Scientist: How does an antibody grip a surface where charged side chains sit right beside hydrophobic ones? That is the problem posed by this site on the protein with UniProt accession C3MJB8.

The target sequence is: MRIKNKIKKRIIELIELAYITARKGDLELAREYIKLAEMYSRKGRIKIPLKYKRMFCRKCYTPLITGVTERRRIRSKILIRTCLICNWQRRYVLSRNKGSNKEN

The starting Fv is: VH: EVQLLESGGDLVQPGGSLRLSCAASGFTFSDYAMSWVRQAPGKGLEWVSWIHGSGYSTDYADSVKGRFTISRDNSQNTLYLQMNSLRVEDTAVYICAREDYDFWSGYYYFDHWGQGTLVTVSS VL: DIQMTQSPSSLSASVGDRVTITCRASQSISSYLAWFQQKPGKAPKSLIYAASSRQSKVPTQFSGSGSGTDFTLTISSLQPEDFATYYCQQSYSTPLTFGGGTKVEIK

Backbone model:
Amino acid sequence: MRIKNKIKKRIIELIELAYITARKGDLELAREYIKLAEMYSRKGRIKIPLKYKRMFCRKCYTPLITGVTERRRIRSKILIRTCLICNWQRRYVLSRNKGSNKEN
Amino acid sequence: EVQLLESGGDLVQPGGSLRLSCAASGFTFSDYAMSWVRQAPGKGLEWVSWIHGSGYSTDYADSVKGRFTISRDNSQNTLYLQMNSLRVEDTAVYICAREDYDFWSGYYYFDHWGQGTLVTVSS
Amino acid sequence: DIQMTQSPSSLSASVGDRVTITCRASQSISSYLAWFQQKPGKAPKSLIYAASSRQSKVPTQFSGSGSGTDFTLTISSLQPEDFATYYCQQSYSTPLTFGGGTKVEIK
Repeated sequence: MRIKNKIKKRIIELIELAYITARKGDLELAREYIKLAEMYSRKGRIKIPLKYKRMFCRKCYTPLITGVTERRRIRSKILIRTCLICNWQRRYVLSRNKGSNKEN
Repeated sequence: EVQLLESGGDLVQPGGSLRLSCAASGFTFSDYAMSWVRQAPGKGLEWVSWIHGSGYSTDYADSVKGRFTISRDNSQNTLYLQMNSLRVEDTAVYICAREDYDFWSGYYYFDHWGQGTLVTVSS
Repeated sequence: DIQMTQSPSSLSASVGDRVTITCRASQSISSYLAWFQQKPGKAPKSLIYAASSRQSKVPTQFSGSGSGTDFTLTISSLQPEDFATYYCQQSYSTPLTFGGGTKVEIK
């Protein structure tokens, strides 16, 4: 359990670092950090928390930066996020109480 | 009501150290990234450091790298700035700022600021 | 690092005037641009994020525009309480950087 918690921390650190790296313009390195986080997740059988899974494209592993690497549209109370690198889409149902989905 | 209250500012000599605190209340502290921003007397705003809500990721302005360390204790709702090897140029009011992220829009922004704590570095 | 060049550094205007402040980034920052108001002895107050999105409870005379490298804050009709210094700030990447500020003085 202690080792599993350390691996989970490393997975989260890599995804956070990938996002920062992508914001600084190095998408290739950022994707390598995500791939490494995915490898640790598979080998350790540790699920990546949902809020971190939502930070990158699940197809091409590019961190999703609004207006740069992804486009967002709202249609019929559904948020549609489109990766601008590979056109993969993910859809989210909007909250009825105006609650935001905080990911900081 | 969101409140951010800085403390720990003091008069110190060059080469000295200080630890600043920012006590947060009125919100789920761990959901928000935080920054330290400083303002020298009569001057503009300068970003100093940033920390993710998790506490795992940090970044620093080049002027403070290697000398300052940002940290947080999410169980005590407190942000810290450890300042070592202080220089006269570090004299400023240090202000903590909360960064919000709106998942639906996808943008980050500072939405709340503390009042600041004065650090004076003088021989 | 992304440099933010803000102009003018100061201006004088009368109540009711339209005021325009500009901010230029040294590289594209998409729409990751914020505007803040600061009165003497007070903490900054957030006005605009994402170049054009008004923060809650910010009066409607404040508007922002631009994308890429060139951004503008407009005060459509200056009020007595709008005397302050205004800062732009890029939120695209660390190190986060501010413009040099624009002091708005009421004649």

Colleague: It has to pair charges and satisfy hydrogen bonds while covering nonpolar patches. All structures and binding effects here are a prediction model's informed guesses, not measurements. Numbering is sequential along each chain. Binder residues carry VH or VL, and the rest are the target's. Each variant is compared with its parent, the best design so far.

Scientist: VH His52 hydrogen-bonds to and rests against target Glu16, while VL Ala50 has no stable contact. Should VH H52S with VL A50Y be considered a gain-of-binding variant?

Colleague: No, it is predicted to lose a little binding, so the parent stays. VH Ser52 keeps the hydrogen bond without the packing, and VL Tyr50 finds no lasting partner. Either change could be responsible.

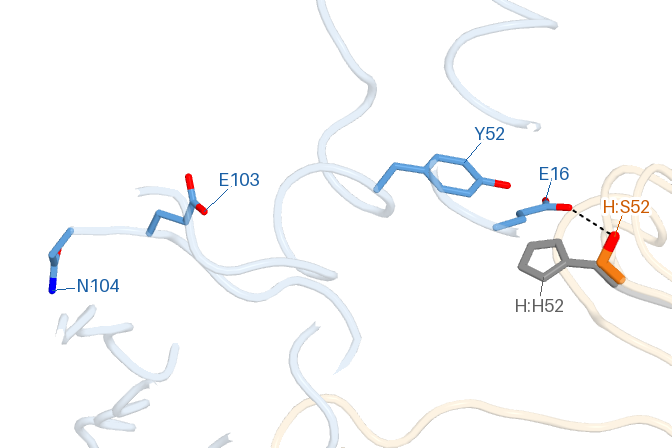
VH H52S with target Glu16 and Tyr52; the old side chain is gray, the new one orange and target residues blue. The close-ups each come from a single predicted structure, whose polar contacts are dashed; the text counts only contacts that most of the models share.

Scientist: Now pair VH H52S with VH D102E, where the aspartate has no regular contact. Is this variant a poorer binder than the parent?

Colleague: No, it is modelled as slightly better and becomes the parent. VH Ser52 again bonds to Glu16, VH Ser57 stops leaning on that residue, and VH Glu102 engages nothing consistently. These contacts don't explain the gain.

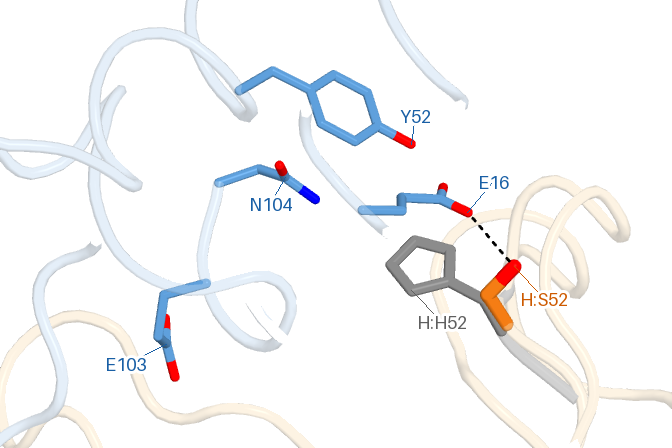
VH H52S with target Glu16, Tyr52, Glu103 and Asn104.

Scientist: Neither VH Glu99 nor VH Glu102 holds the target in this parent. With VH E99D and E102D, does the binder become less sticky?

Colleague: No, it is expected to be about equally sticky, and neither change is kept. VH Asp102 grazes Ser100 and Asn101. Elsewhere, new hydrogen bonds to Lys51 and Ser100 may offset lost packing and a lost salt bridge to Lys102.

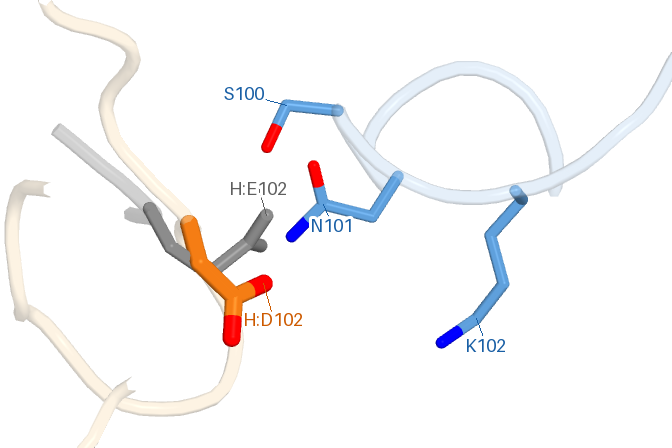
VH E102D with target Ser100, Asn101 and Lys102.

Scientist: VH Phe103 lies against Arg54, Leu79 and Tyr92, and its backbone bonds to Arg72. Is the version with VH E102D and F103Y a better binder?

Colleague: No, the predictions are on par, so the parent stands. VH Asp102 remains unengaged. VH Tyr103 keeps Arg72 and Leu79 and hydrogen-bonds to Arg54, but leaves Tyr92, plausibly an even trade of packing for polar contact.

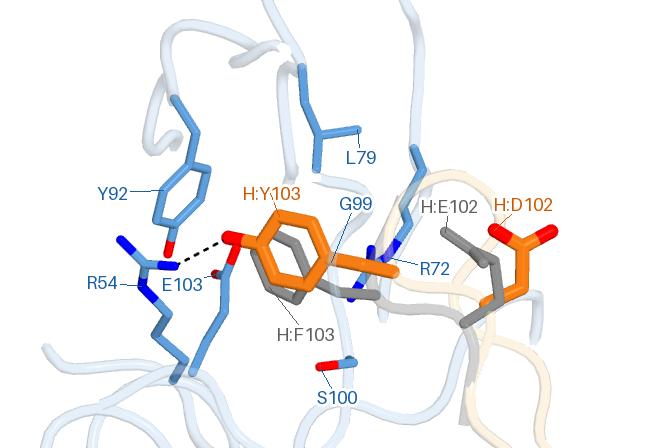
VH F103Y and E102D with target Arg54, Arg72, Leu79 and Tyr92.

Scientist: VH Ser57 hydrogen-bonds to Glu16. Does VH S57T, with E102D at the unengaged VH glutamate, count as a gain-of-binding variant?

Colleague: Yes, it shows a slight predicted gain, and both changes carry forward. VH Thr57 keeps the bond and nestles against Glu16 and Ile20, while VH Asp102 has no stable partner. Threonine's extra methyl may help, but the pair doesn't isolate it.

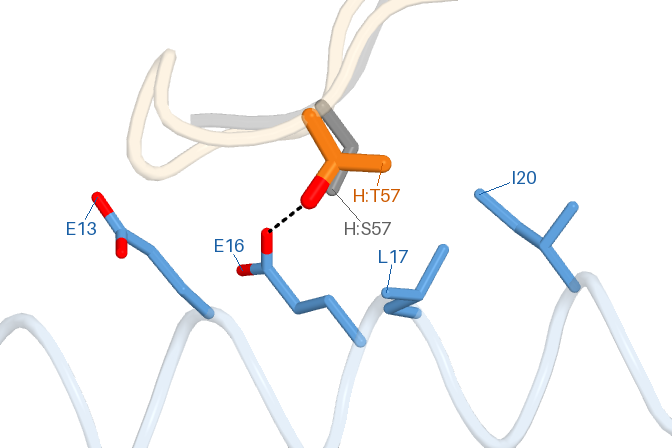
VH S57T with target Glu16 and Ile20.

Scientist: VH T57S alters that contact with Glu16 and Ile20, and VH D100F replaces an aspartate currently without a partner. Do they together make a poorer binder?

Colleague: No, an equivalent one in the model, and the parent stays. VH Ser57 retains only the hydrogen bond, and VH Phe100 settles against Ser100 and Asn101. That added packing may balance the losses, which include VH Asp59's salt bridge to Lys24.

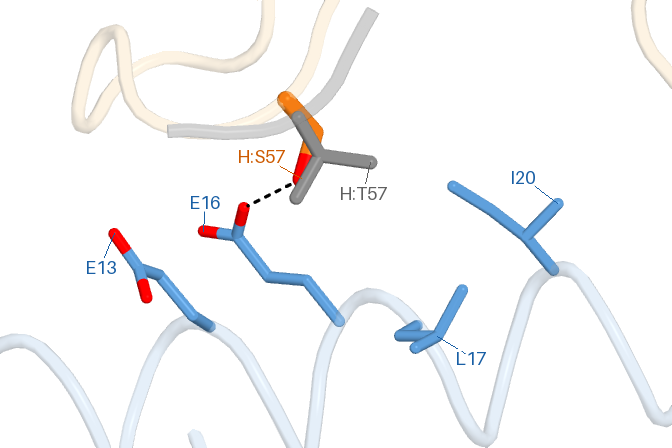
VH T57S with target Glu16 and Ile20.

Scientist: VH Trp50, like VH Thr57, covers Ile20. With VH W50Y and T57S, does the binder become less sticky?

Colleague: Yes, slightly, by prediction, so both are dropped. VH Tyr50 still meets Ile20, but VH Ser57 only skims the helix, and VH Tyr56 loses Lys9 and Ile12. Two smaller side chains may support this patch less well.

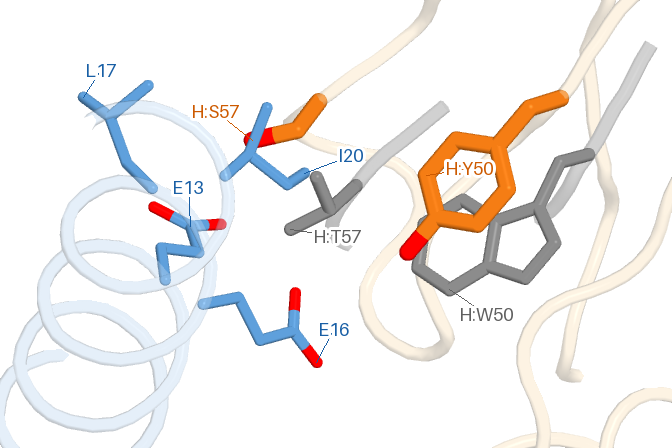
VH T57S and W50Y with target Glu16, Leu17 and Ile20.

Scientist: VH Ser105 just brushes Thr66 and Arg72. Is the VH S105H version better than the parent?

Colleague: No, their computed binding is on par, and the change is set aside. The histidine also reaches Ile74, but all its contacts are faint. Elsewhere, hydrogen bonds gained at Asn101 may compensate for packing lost at Ile20, Leu79 and Val93.

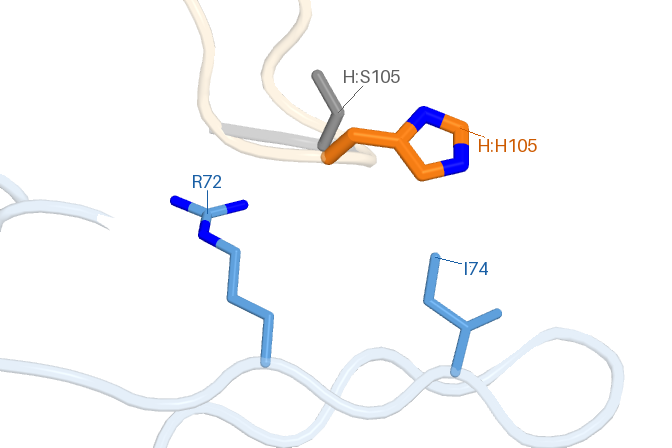
VH S105H with target Arg72 and Ile74.

Scientist: VH Asp59 forms a salt bridge with Lys24. Should VH D59E, combined with that same VH S105H, be considered a gain-of-binding variant?

Colleague: Yes, it is predicted to gain binding and becomes the parent. VH Glu59 keeps the bridge and adds packing against Ile20, while VH His105 stays peripheral. Since S105H alone is neutral, D59E probably drives the gain, at least alongside the histidine. Its extra methylene seems to let one side chain serve both a charge and a hydrophobic neighbour.

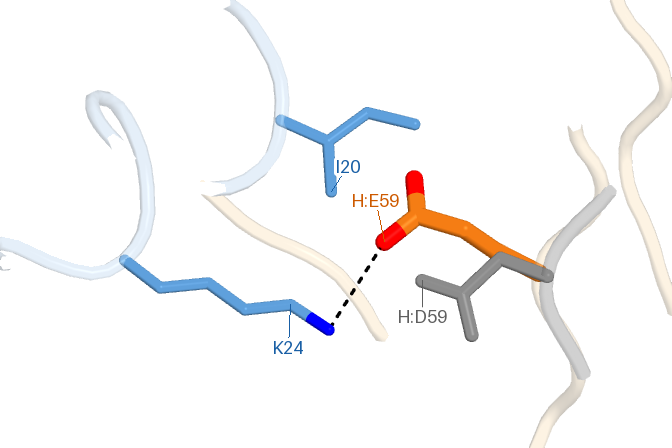
VH D59E with target Ile20 and Lys24.

Scientist: VH His105 lightly touches Thr66, Arg72 and Ile74. Is the VH H105Q variant a poorer binder?

Colleague: No, it is modelled as equivalent, and histidine stays. Glutamine grazes Thr66 and Arg72, suggesting that neither side chain contributes much here.

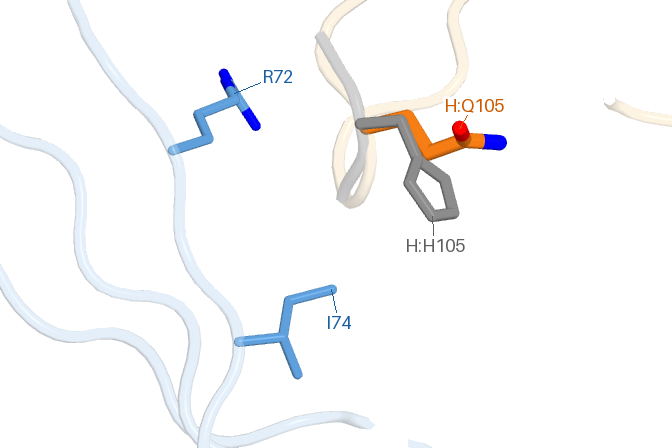
VH H105Q with target Arg72 and Ile74.

Scientist: VL Ser30 skims Gly67, while VH Ser30 and VL Leu96 lack stable contacts. With VH S30D plus VL S30R and L96Y, is the binder less sticky?

Colleague: No, it is expected to be about as sticky, and none is kept. VL Arg30 bonds to Gly67's backbone and lies along Val68, VL Tyr96 bonds to Arg23, and VH Asp30 stays free. However, VH Glu59 switches from Lys24 to Arg23, which loses its bonds to the VL Ser91 and VL Tyr92 backbones. New contacts apparently just replace old ones.

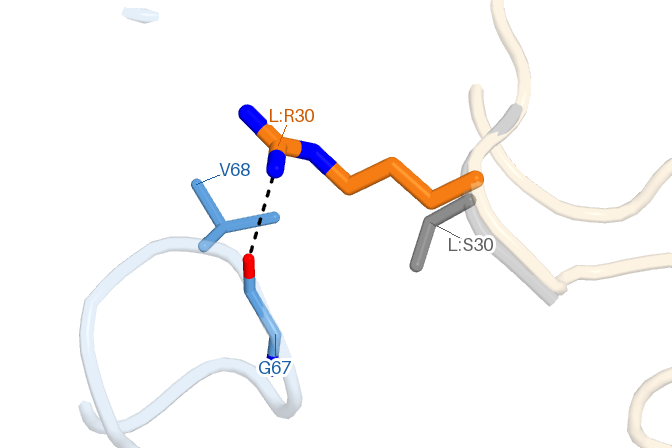
VL S30R with target Gly67 and Val68.

Scientist: VL Tyr32 hydrogen-bonds to Thr66's backbone. Does VL Y32W, with VH S30D at that unengaged serine, give a better binder?

Colleague: No, the predictions are level, so the parent remains. VL Trp32 preserves the bond and covers Ile65 and Thr66, while VH Asp30 again finds nothing. VH Thr57 slips off Ile20, perhaps cancelling any benefit from the larger ring.

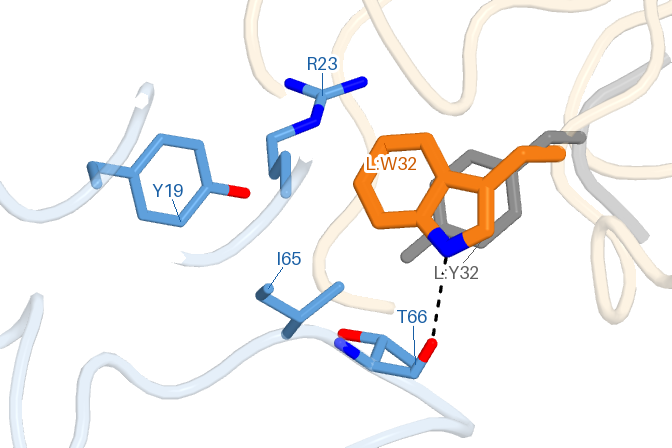
VL Y32W with target Ile65 and Thr66.

Scientist: VH Thr57 bonds to Glu16 and sits against it and Ile20. Is VH T57S alone a gain-of-binding variant?

Colleague: No, the predicted effect is neutral, and threonine stays. Serine makes only glancing contact with Glu16, Leu17 and Ile20, so threonine's closer fit appears dispensable in this parent.

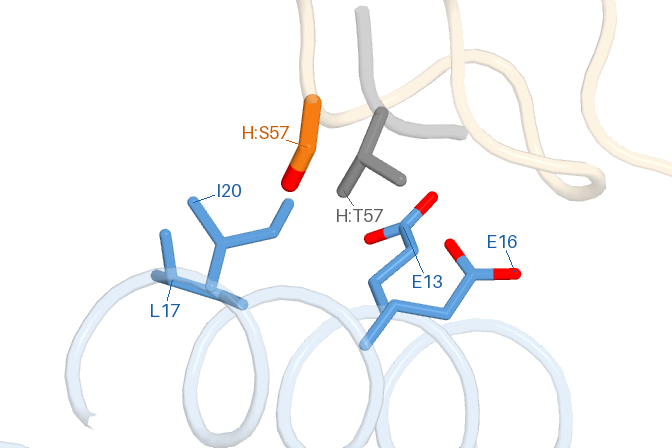
VH T57S with target Glu16, Leu17 and Ile20.

Scientist: Take VH T57S, E59D and H105T together, altering the contacts with Glu16, Ile20 and Lys24 and the light touch around Arg72. Is that variant a poorer binder?

Colleague: Yes, it is predicted to be poorer and is not kept. VH Asp59 holds neither Ile20 nor Lys24, and VH Ser57 and VH Thr105 only brush the target. Shortening the glutamate is a plausible cause, though three changes came together.

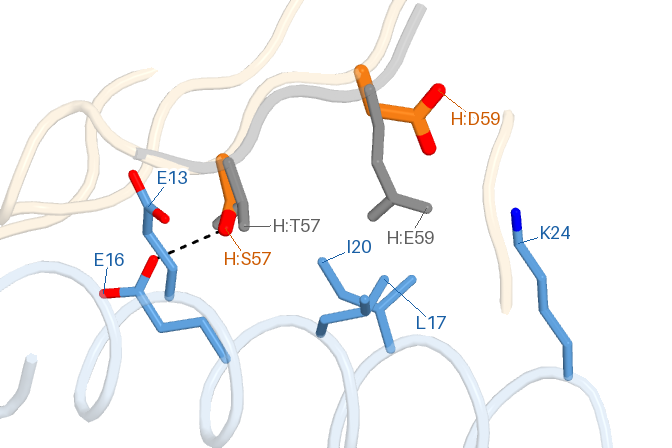
VH T57S and E59D with target Glu16, Ile20 and Lys24.

Scientist: Which design comes out best overall?

Colleague: The one carrying VH H52S, S57T, D59E and S105H, with VH Asp102 restored and VL unchanged. It is predicted to bind far better than the start, with a confidently modelled interface.

Its sequence is: VH: EVQLLESGGDLVQPGGSLRLSCAASGFTFSDYAMSWVRQAPGKGLEWVSWISGSGYTTEYADSVKGRFTISRDNSQNTLYLQMNSLRVEDTAVYICAREDYDFWHGYYYFDHWGQGTLVTVSS VL: DIQMTQSPSSLSASVGDRVTITCRASQSISSYLAWFQQKPGKAPKSLIYAASSRQSKVPTQFSGSGSGTDFTLTISSLQPEDFATYYCQQSYSTPLTFGGGTKVEIK

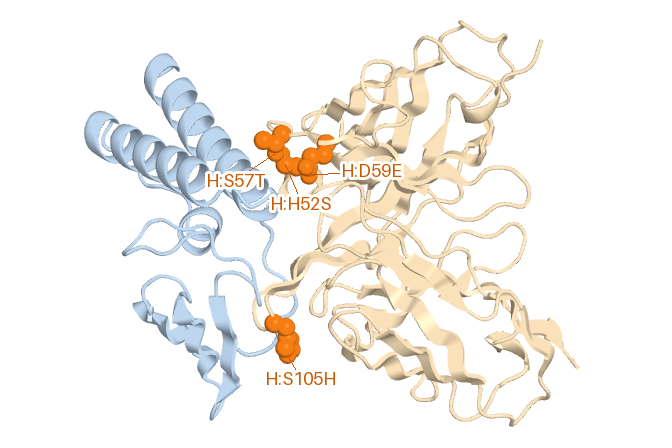
The whole final complex, with the target pale blue, the binder pale orange and side chains that differ from the start as orange spheres.

Scientist: So what does this target want from a binder?

Colleague: Along the helix, the predictions favor small hydroxyl side chains at VH 52, 54 and 57 around Glu16, and an aromatic ring, VH Tyr56, over Lys9, Ile12 and Glu13. The clearest preference is glutamate at VH 59, long enough to cover Ile20 while pairing with Lys24.

Elsewhere, the modelled interface rests on large aromatics, with VH Phe103 and VH Trp104 covering the patch around Leu79 and VH Tyr101 bonding to Arg72. VL Tyr32 bonds to Thr66, and the VL Ser91 and VL Tyr92 backbones hold Arg23.

The predictions argue against shrinking several side chains around Ile20 at once. They also show little return from varying VH 105 alone, or from adding contacts at the expense of existing ones.